# Minibinder design against a DUF5629 domain-containing protein

The target was a DUF5629 domain-containing protein from Gammaproteobacteria.

Target sequence: MTTLATALESSDMLLIDGLHAFDFTFDANGLLIECMDGRDLKRWKFTAEQVAAAIGAGDEWRLNDDQGEHQLVCLSAVSSDDDDDDEDDYDDEAPDLEAPAER

Starting binder sequence: SRARLELFLRERAVLKEYVYEIIISVEDEERRDILVFYAGRIMRKVSRRDFRGALRILREMRKYVTSELLYRMARKLLERMAQ

Modelled complex:
Amino acid sequence: MTTLATALESSDMLLIDGLHAFDFTFDANGLLIECMDGRDLKRWKFTAEQVAAAIGAGDEWRLNDDQGEHQLVCLSAVSSDDDDDDEDDYDDEAPDLEAPAER
Amino acid sequence: SRARLELFLRERAVLKEYVYEIIISVEDEERRDILVFYAGRIMRKVSRRDFRGALRILREMRKYVTSELLYRMARKLLERMAQ
């Protein structure tokens, strides 16, 4: 993990200035991070150059947009192992009718 | 293929709208903060095409959701994306 770009590609979760990202995307156009503040979306945009200029160690990074410096924390979830029990649970409230056209 | 990518991006955007609407429909601020955490994980799983993982997370957040209709719409869309 020698750049923020590579850290972003391997991250499951992202915090910006202590806020959990509702969504983040990173591509050739740059990094877009969206967080919610109450009912409002807050957005941060960083160009690919700004991402490339980020300075960091481990999971913590500092980068700048036009508004100033921000701190990012890139986290990877470890529990991507199988949880074989969960497949049954999301069907426990299946509709009364499973077969199509039973009504 | 380009058609599959375009469909994925469209469905991802619609799912994001459903998840957003779930969050703003909840009046309690602390519950909204919890839902934002789950939403972020869902959107990330979707971006990685891990739709089964996204469904698991969606089920985990159900107890914080107040609109069963929005929850079912999000679930049905995500199930379709997983096919």

All structures and outcomes here were computed, and no experiment backs them.

## Design 1: I24V and R52Q

The edits I24V and R52Q were favored by the calculation. At the end of binder helix 1, Val24 kept the packing and backbone hydrogen bond that Ile24 had made with target Arg39, while binder Arg32 stopped packing against that residue. Position 52, in helix 3, had no stable contact before or after. These contacts did not explain the gain. Both edits were carried forward into the parent sequence.

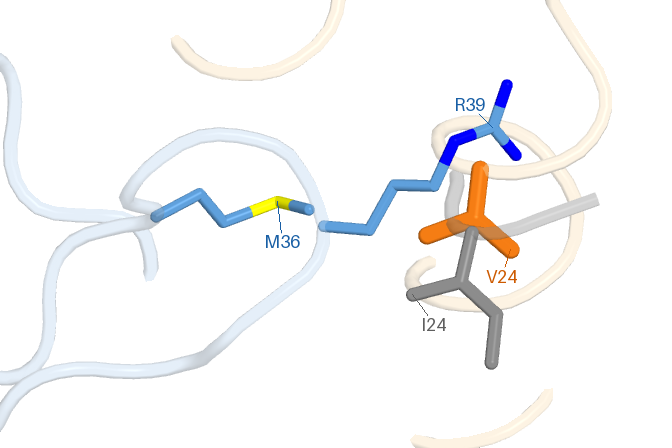
I24V near target Met36 and Arg39, with the old side chain in gray, the new one in orange and target residues in blue. Throughout, dashed lines are the polar contacts of just the one model drawn; the text goes by what most predictions agree on, which may be fewer bonds.

## Design 2: G40A and L69R

With G40A and L69R, the design outperformed the parent sequence in silico. Gly40, in binder helix 2, had only grazed the target, whereas Ala40 packed against target Met13 and Phe22. Binder Lys16 and Met43 also gained packing on target Glu34 and Asp23, respectively. Position 69, in helix 4, stayed off the interface. The added methyl group plausibly filled a small hydrophobic gap, although the edits were not tested separately. Both were kept.

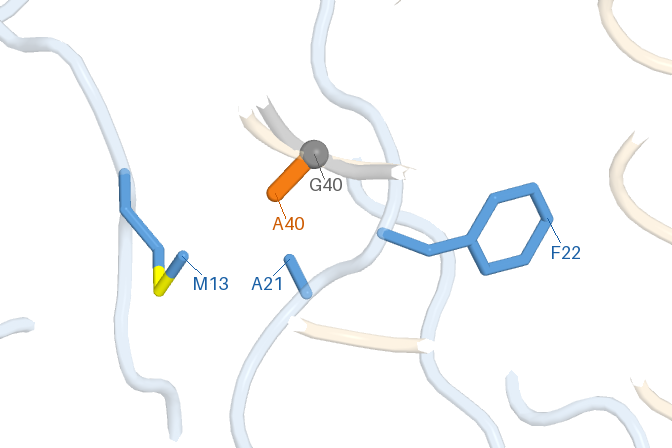
G40A beside target Met13, Ala21 and Phe22, with the old binder laid onto the new pose.

## Design 3: S47D

S47D was expected to give a stronger binder. Ser47, in binder helix 2, had made no lasting contact, and Asp47 sat close to target Asp23. Like charges normally repel, so this contact offered no explanation for the improvement. The edit joined the parent sequence.

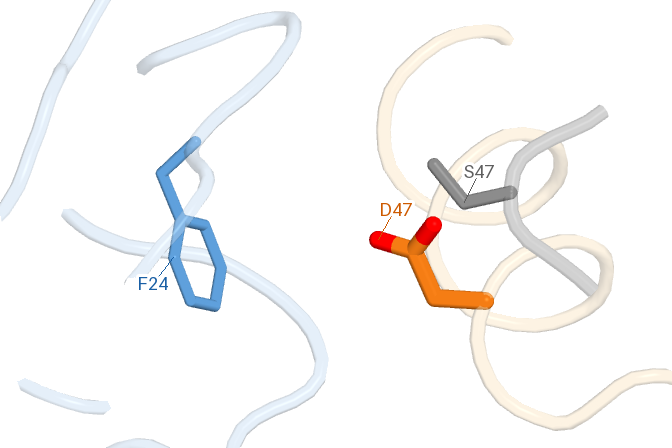
S47D near target Phe24.

## Design 4: K63R

K63R made no appreciable difference to the prediction. Neither side chain engaged the target from this site in binder helix 3, and the swap preserved the charge. Binder Arg48 lost its hydrogen bond to the backbone of target Glu9 at no evident cost. The parent sequence was retained.

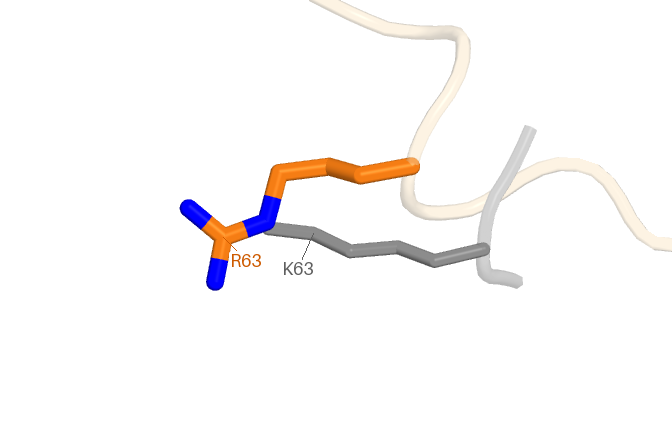
K63R, with no target residue close enough to be drawn.

## Design 5: A40L and K45E

The calculation strongly disfavored A40L with K45E. No reliable binding pose emerged. In the parent sequence, binder Ala40 had packed against target Met13 and Phe22, with a hydrogen bond between its backbone and that of Phe22, while Lys45, also in helix 2, had no stable contact. Branched leucine may have fitted this close approach poorly, or the added negative charge may have suited the acidic target badly. Neither edit was kept.

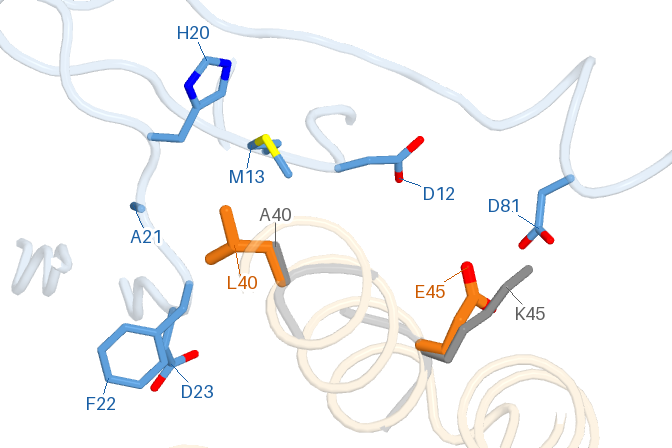
A40L and K45E laid onto the earlier design's pose, with target residues including Asp12, Met13, Phe22 and Asp81.

## Design 6: F37Y

The F37Y design performed on a par with the parent sequence in silico. Tyr37, in binder helix 2, preserved the packing of Phe37 on target Met13 and added a hydrogen bond to the backbone of target Val78. The new bond may only have offset the cost of removing water from the hydroxyl group. The edit was not adopted.

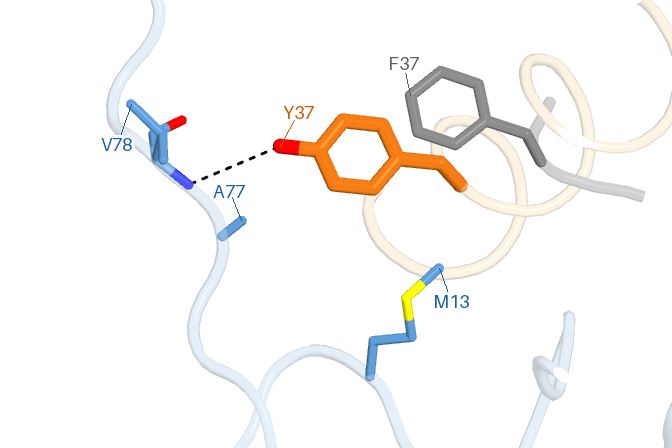
F37Y beside target Met13, Ala77 and Val78.

## Design 7: V26L and F37D

V26L and F37D together left the predicted binding about the same. The binder took a different pose, in which loop residue 26 lost its backbone hydrogen bond to target Arg39 and residue 37 no longer packed on target Met13. Because the pose had changed, this did not show that those contacts were dispensable in the original one. The parent sequence stayed in place.

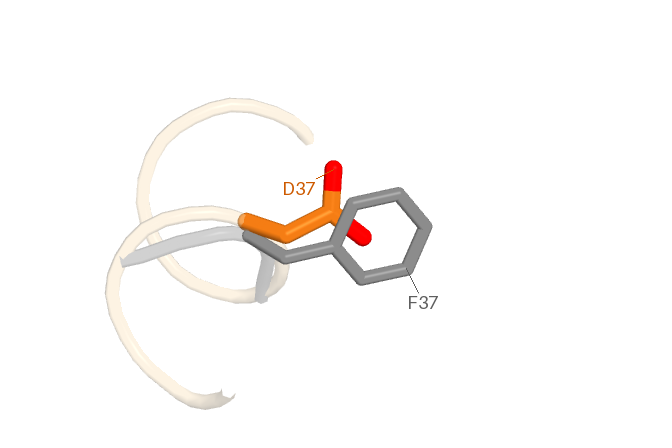
F37D with the old binder laid onto the new pose and no target residue close enough to be drawn.

## Design 8: R12Q

R12Q was expected to give a much weaker binder. Arg12, in binder helix 1, had formed a salt bridge with target Asp23, and with neutral glutamine the complex could not be modelled with confidence. This lone edit suggested that the charge pair helped anchor the binder. It was discarded.

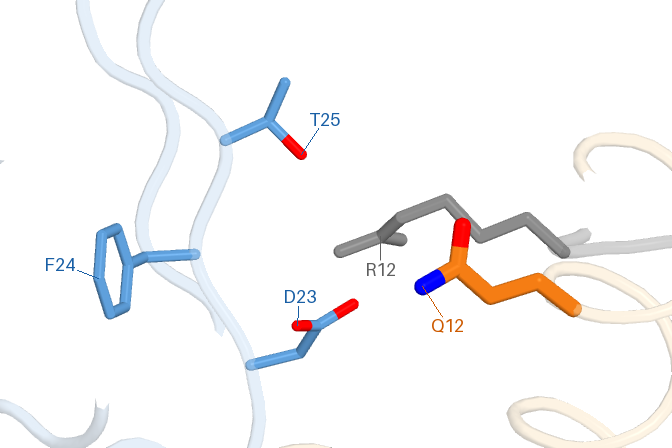
R12Q near target Asp23, Phe24 and Thr25.

## Design 9: R12K and R56D

Combining R12K with R56D underperformed by a wide margin in silico. Binder Lys12 only brushed target Asp23 and Thr25, and Asp56, in helix 3, lost the salt bridge that Arg56 had made with target Asp86. The pose shifted: binder Lys16 paired with target Asp23, while binder Tyr20 and Val36 lost packing on target Leu41 and His20, respectively. Lysine may have lacked the reach and forked hydrogen bonding of arginine, but the charge reversal at position 56 could also have been responsible. Both edits were dropped.

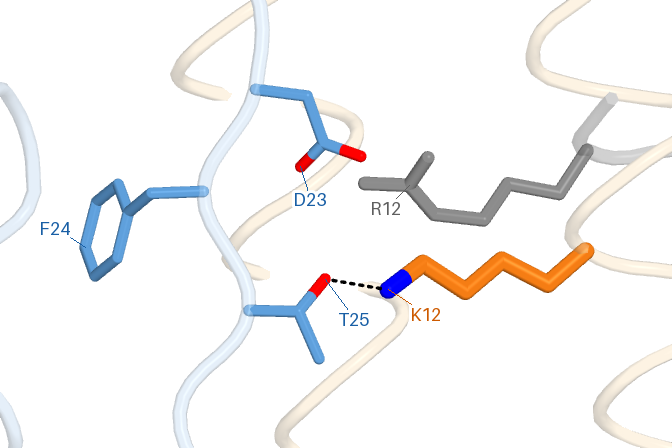
R12K near target Asp23, Phe24 and Thr25.

## Design 10: E27D and A40S

The calculation was essentially indifferent to E27D with A40S. The shorter Asp27 maintained the binder loop's salt bridge with target Arg39. Binder Ser40 kept alanine's packing on target Met13 and Phe22 and its backbone bond to Phe22, and added a hydrogen bond to the backbone of target Asp12. Both replacements apparently resembled the originals enough to do the same jobs. The parent sequence was unchanged.

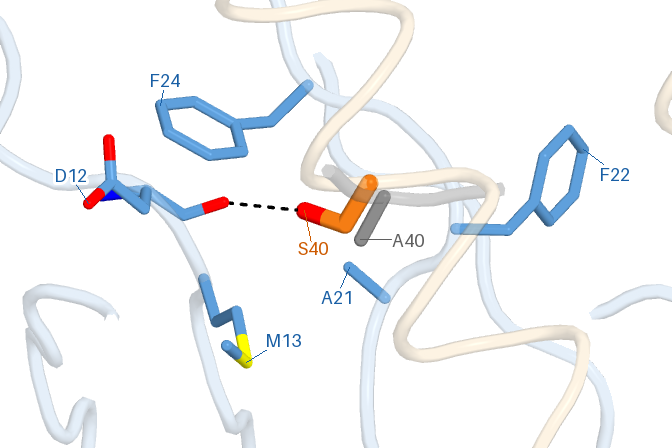
A40S among target Asp12, Met13, Ala21, Phe22 and Phe24.

## Design 11: R32W and R48Q

R32W and R48Q, both in binder helix 2, were heavily disfavored by the calculation. Trp32 removed a like-charge pairing with target Arg39 and packed on target Met36, Gly38 and Arg39. Arg48 had formed a salt bridge with target Asp12 and hydrogen bonds to the backbone of target Glu9 and Ser11, but Gln48 offered only a hydrogen bond to Asp12. The pose shifted, and binder Ala40 lost its packing on target Met13 and its backbone bond to target Phe22. The new aromatic packing seemingly could not make up for these losses, and the pair was rejected.

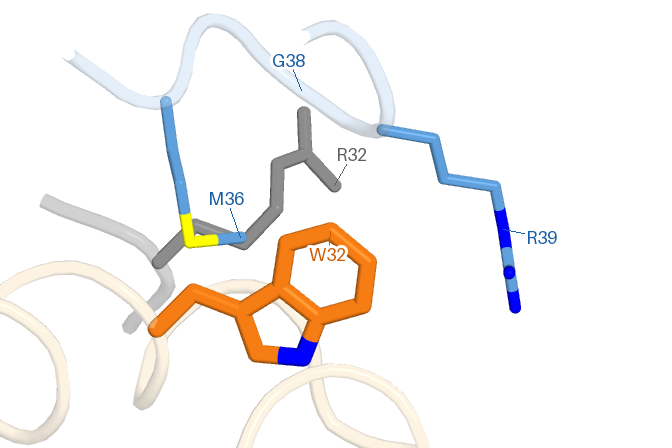
R32W beside target Met36, Gly38 and Arg39.

## Design 12: E27D and A40G

A weaker binder was expected from E27D with A40G. Binder Asp27 still paired with target Arg39, but Gly40 made only glancing contact around target Met13 and Phe22. The pose moved, and the packing that binder Lys16 and Met43 had gained in design 2 disappeared. Since E27D had been tolerated in design 10, the missing side chain at position 40 was the likelier cause. Neither edit was carried forward.

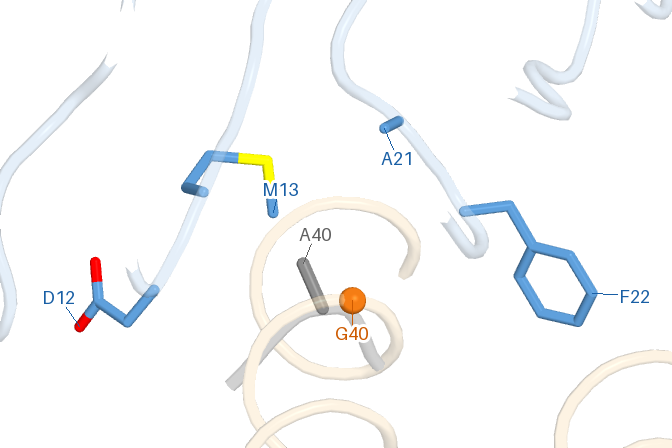
A40G near target Asp12, Met13, Ala21 and Phe22.

## Design 13: M43S and R56N

The design carrying M43S and R56N fell far below the parent sequence in silico. It yielded no trustworthy pose. Met43, in binder helix 2, had packed against target Asp23, and binder Arg56 had paired with target Asp86. Serine has less surface for packing and asparagine has no charge, so either loss could have mattered. Both edits were set aside.

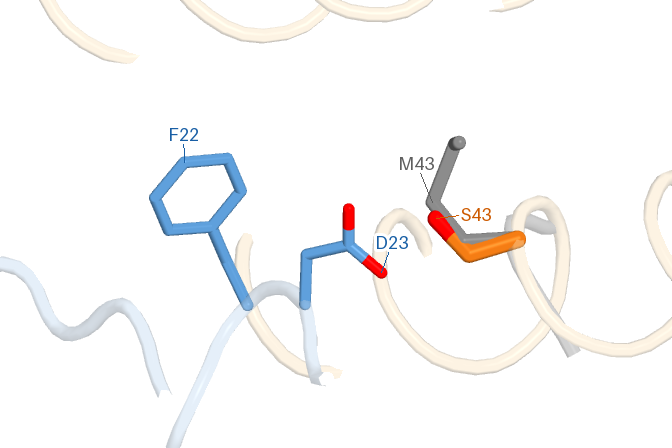
M43S near target Phe22 and Asp23.

## Design 14: A40W and R48S

A40W with R48S was disfavored by the calculation. In a shifted pose, binder Trp40 packed broadly across target Leu8, Asp12 to Leu14 and Ala21 to Phe24, and hydrogen bonded to target Ser11. However, binder Ser48 made no stable contact, and binder Arg44 exchanged its bonds to the backbone of target Leu8, Glu9 and Ser11 for a salt bridge with Asp23 and a bond to the backbone of Phe24. A large side chain could thus be accommodated at position 40, but its packing apparently did not repay the disrupted arginine contacts. The parent sequence was kept.

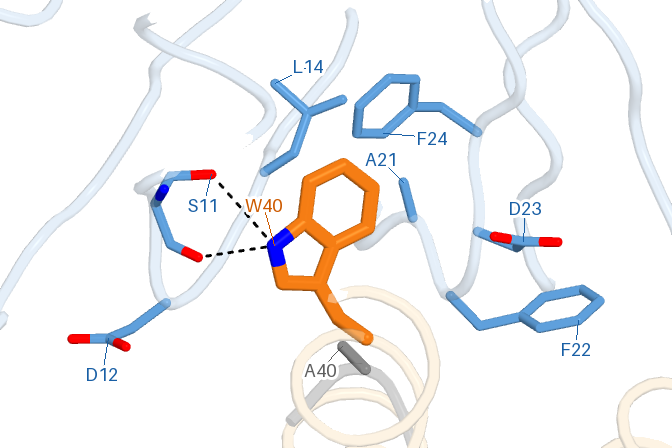
A40W among target Ser11, Asp12, Leu14 and Ala21 to Phe24.

## Design 15: I23T and E27Q

With I23T and E27Q, binding was expected to be much weaker. The prediction did not settle on a credible pose. Ile23, in binder helix 1, had packed on target Phe22, and binder Glu27 had formed the salt bridge with target Arg39. The edits made a hydrophobic contact more polar and neutralized a charge partner, and their effects could not be separated. Neither was retained.

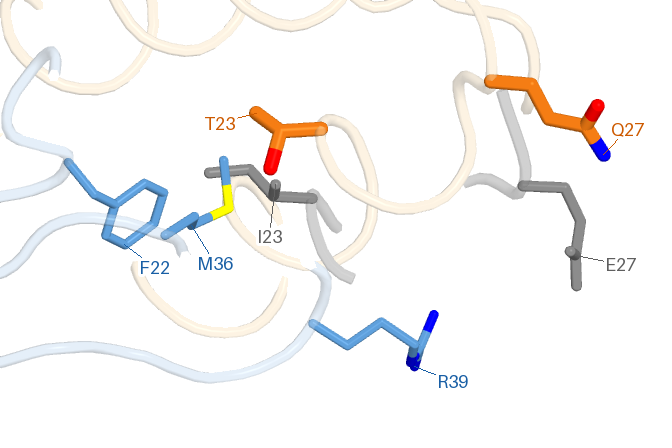
I23T and E27Q near target Phe22, Met36 and Arg39.

## Design 16: E27D and R44L

E27D paired with R44L underperformed severely in silico. No dependable pose was found. Arg44, in binder helix 2, had hydrogen bonded to the backbone of target Leu8, Glu9 and Ser11 while packing on target Asp12 and Phe24. A leucine side chain cannot donate such bonds. Binder Asp27 had preserved its salt bridge in designs 10 and 12, so R44L was the more probable cause. The pair was discarded.

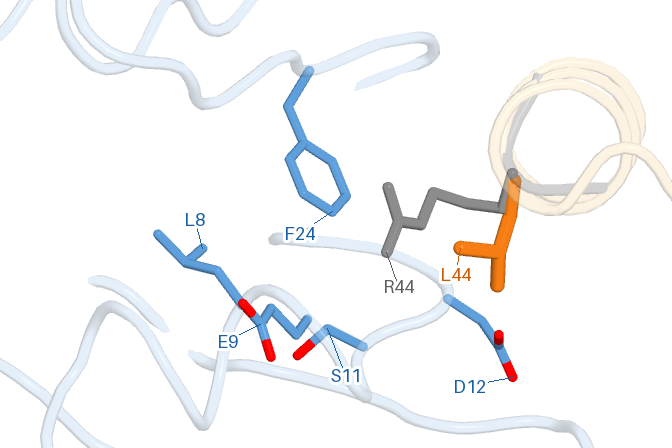
R44L laid onto the earlier design's pose, near target Leu8, Glu9, Ser11, Asp12 and Phe24.

## Design 17: R59Y

R59Y was neither favored nor disfavored by the calculation. Arg59, in binder helix 3, had only skimmed target Asp91, and Tyr59 made no lasting contact in a shifted pose. The position appeared to be peripheral, and the edit was not taken up.

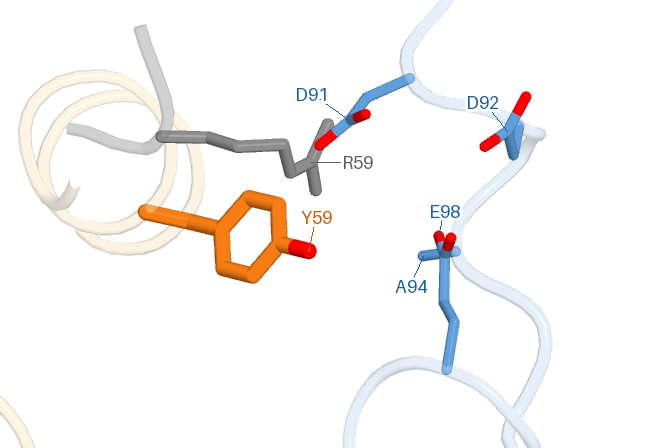
R59Y near target Asp91, Asp92, Ala94 and Glu98.

## Design 18: K16L and R32K

The edits K16L and R32K were expected to weaken binding greatly. Lys16, in binder helix 1, had lain against target Phe22, Asp23 and Glu34 and formed a salt bridge with Glu34, while binder Arg32 had packed on target Arg39. The binder adopted another pose, in which neither new residue held a contact. Losing lysine's charge beside acidic residues was a plausible cause, though R32K may have contributed. Both edits were rejected.

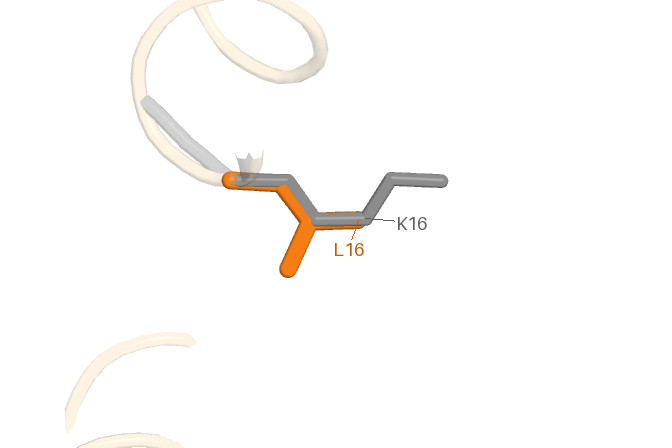
K16L with the old binder laid onto the new pose and no target residue close enough to be drawn.

## The best design and what the target wants

Design 3 was the best overall, carrying I24V, G40A, S47D, R52Q and L69R. It far outperformed the starting binder in silico, and its interface was predicted with confidence.

Final binder sequence: SRARLELFLRERAVLKEYVYEIIVSVEDEERRDILVFYAARIMRKVDRRDFQGALRILREMRKYVTSERLYRMARKLLERMAQ

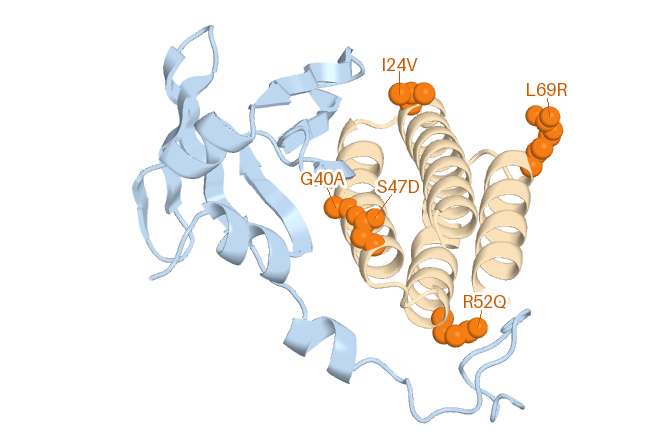
The final complex, with the target in pale blue, the binder in pale orange and side chains that differ from the start as orange spheres.

The predictions favored a hydrophobic center on target Phe22, Met13 and Met36, covered by binder Tyr20, Ile23, Val36, Phe37 and Ala40, with Met43 alongside on target Asp23. Position 40 did best with alanine or serine, and position 37 accepted either aromatic residue tried. Aspartate at position 47 was also favored, for reasons the contacts did not reveal.

Around this center, the predictions favored complementary charges: binder Arg12 for target Asp23, Lys16 for Glu34, Arg48 for Asp12, Arg56 for Asp86, and glutamate or aspartate at binder position 27 for target Arg39. Binder Arg44 and Arg48 also supplied hydrogen bonds to the target backbone around Glu9 and Ser11. The evidence was clearest for Arg12, since the others were changed only in pairs.

The changes to avoid, by these predictions, were neutralizing or reversing those charges, placing glycine, leucine or tryptophan at binder position 40, and putting small polar residues at positions 23 and 43. Extra packing or an added hydrogen bond brought no predicted gain when it came at the expense of that charged network.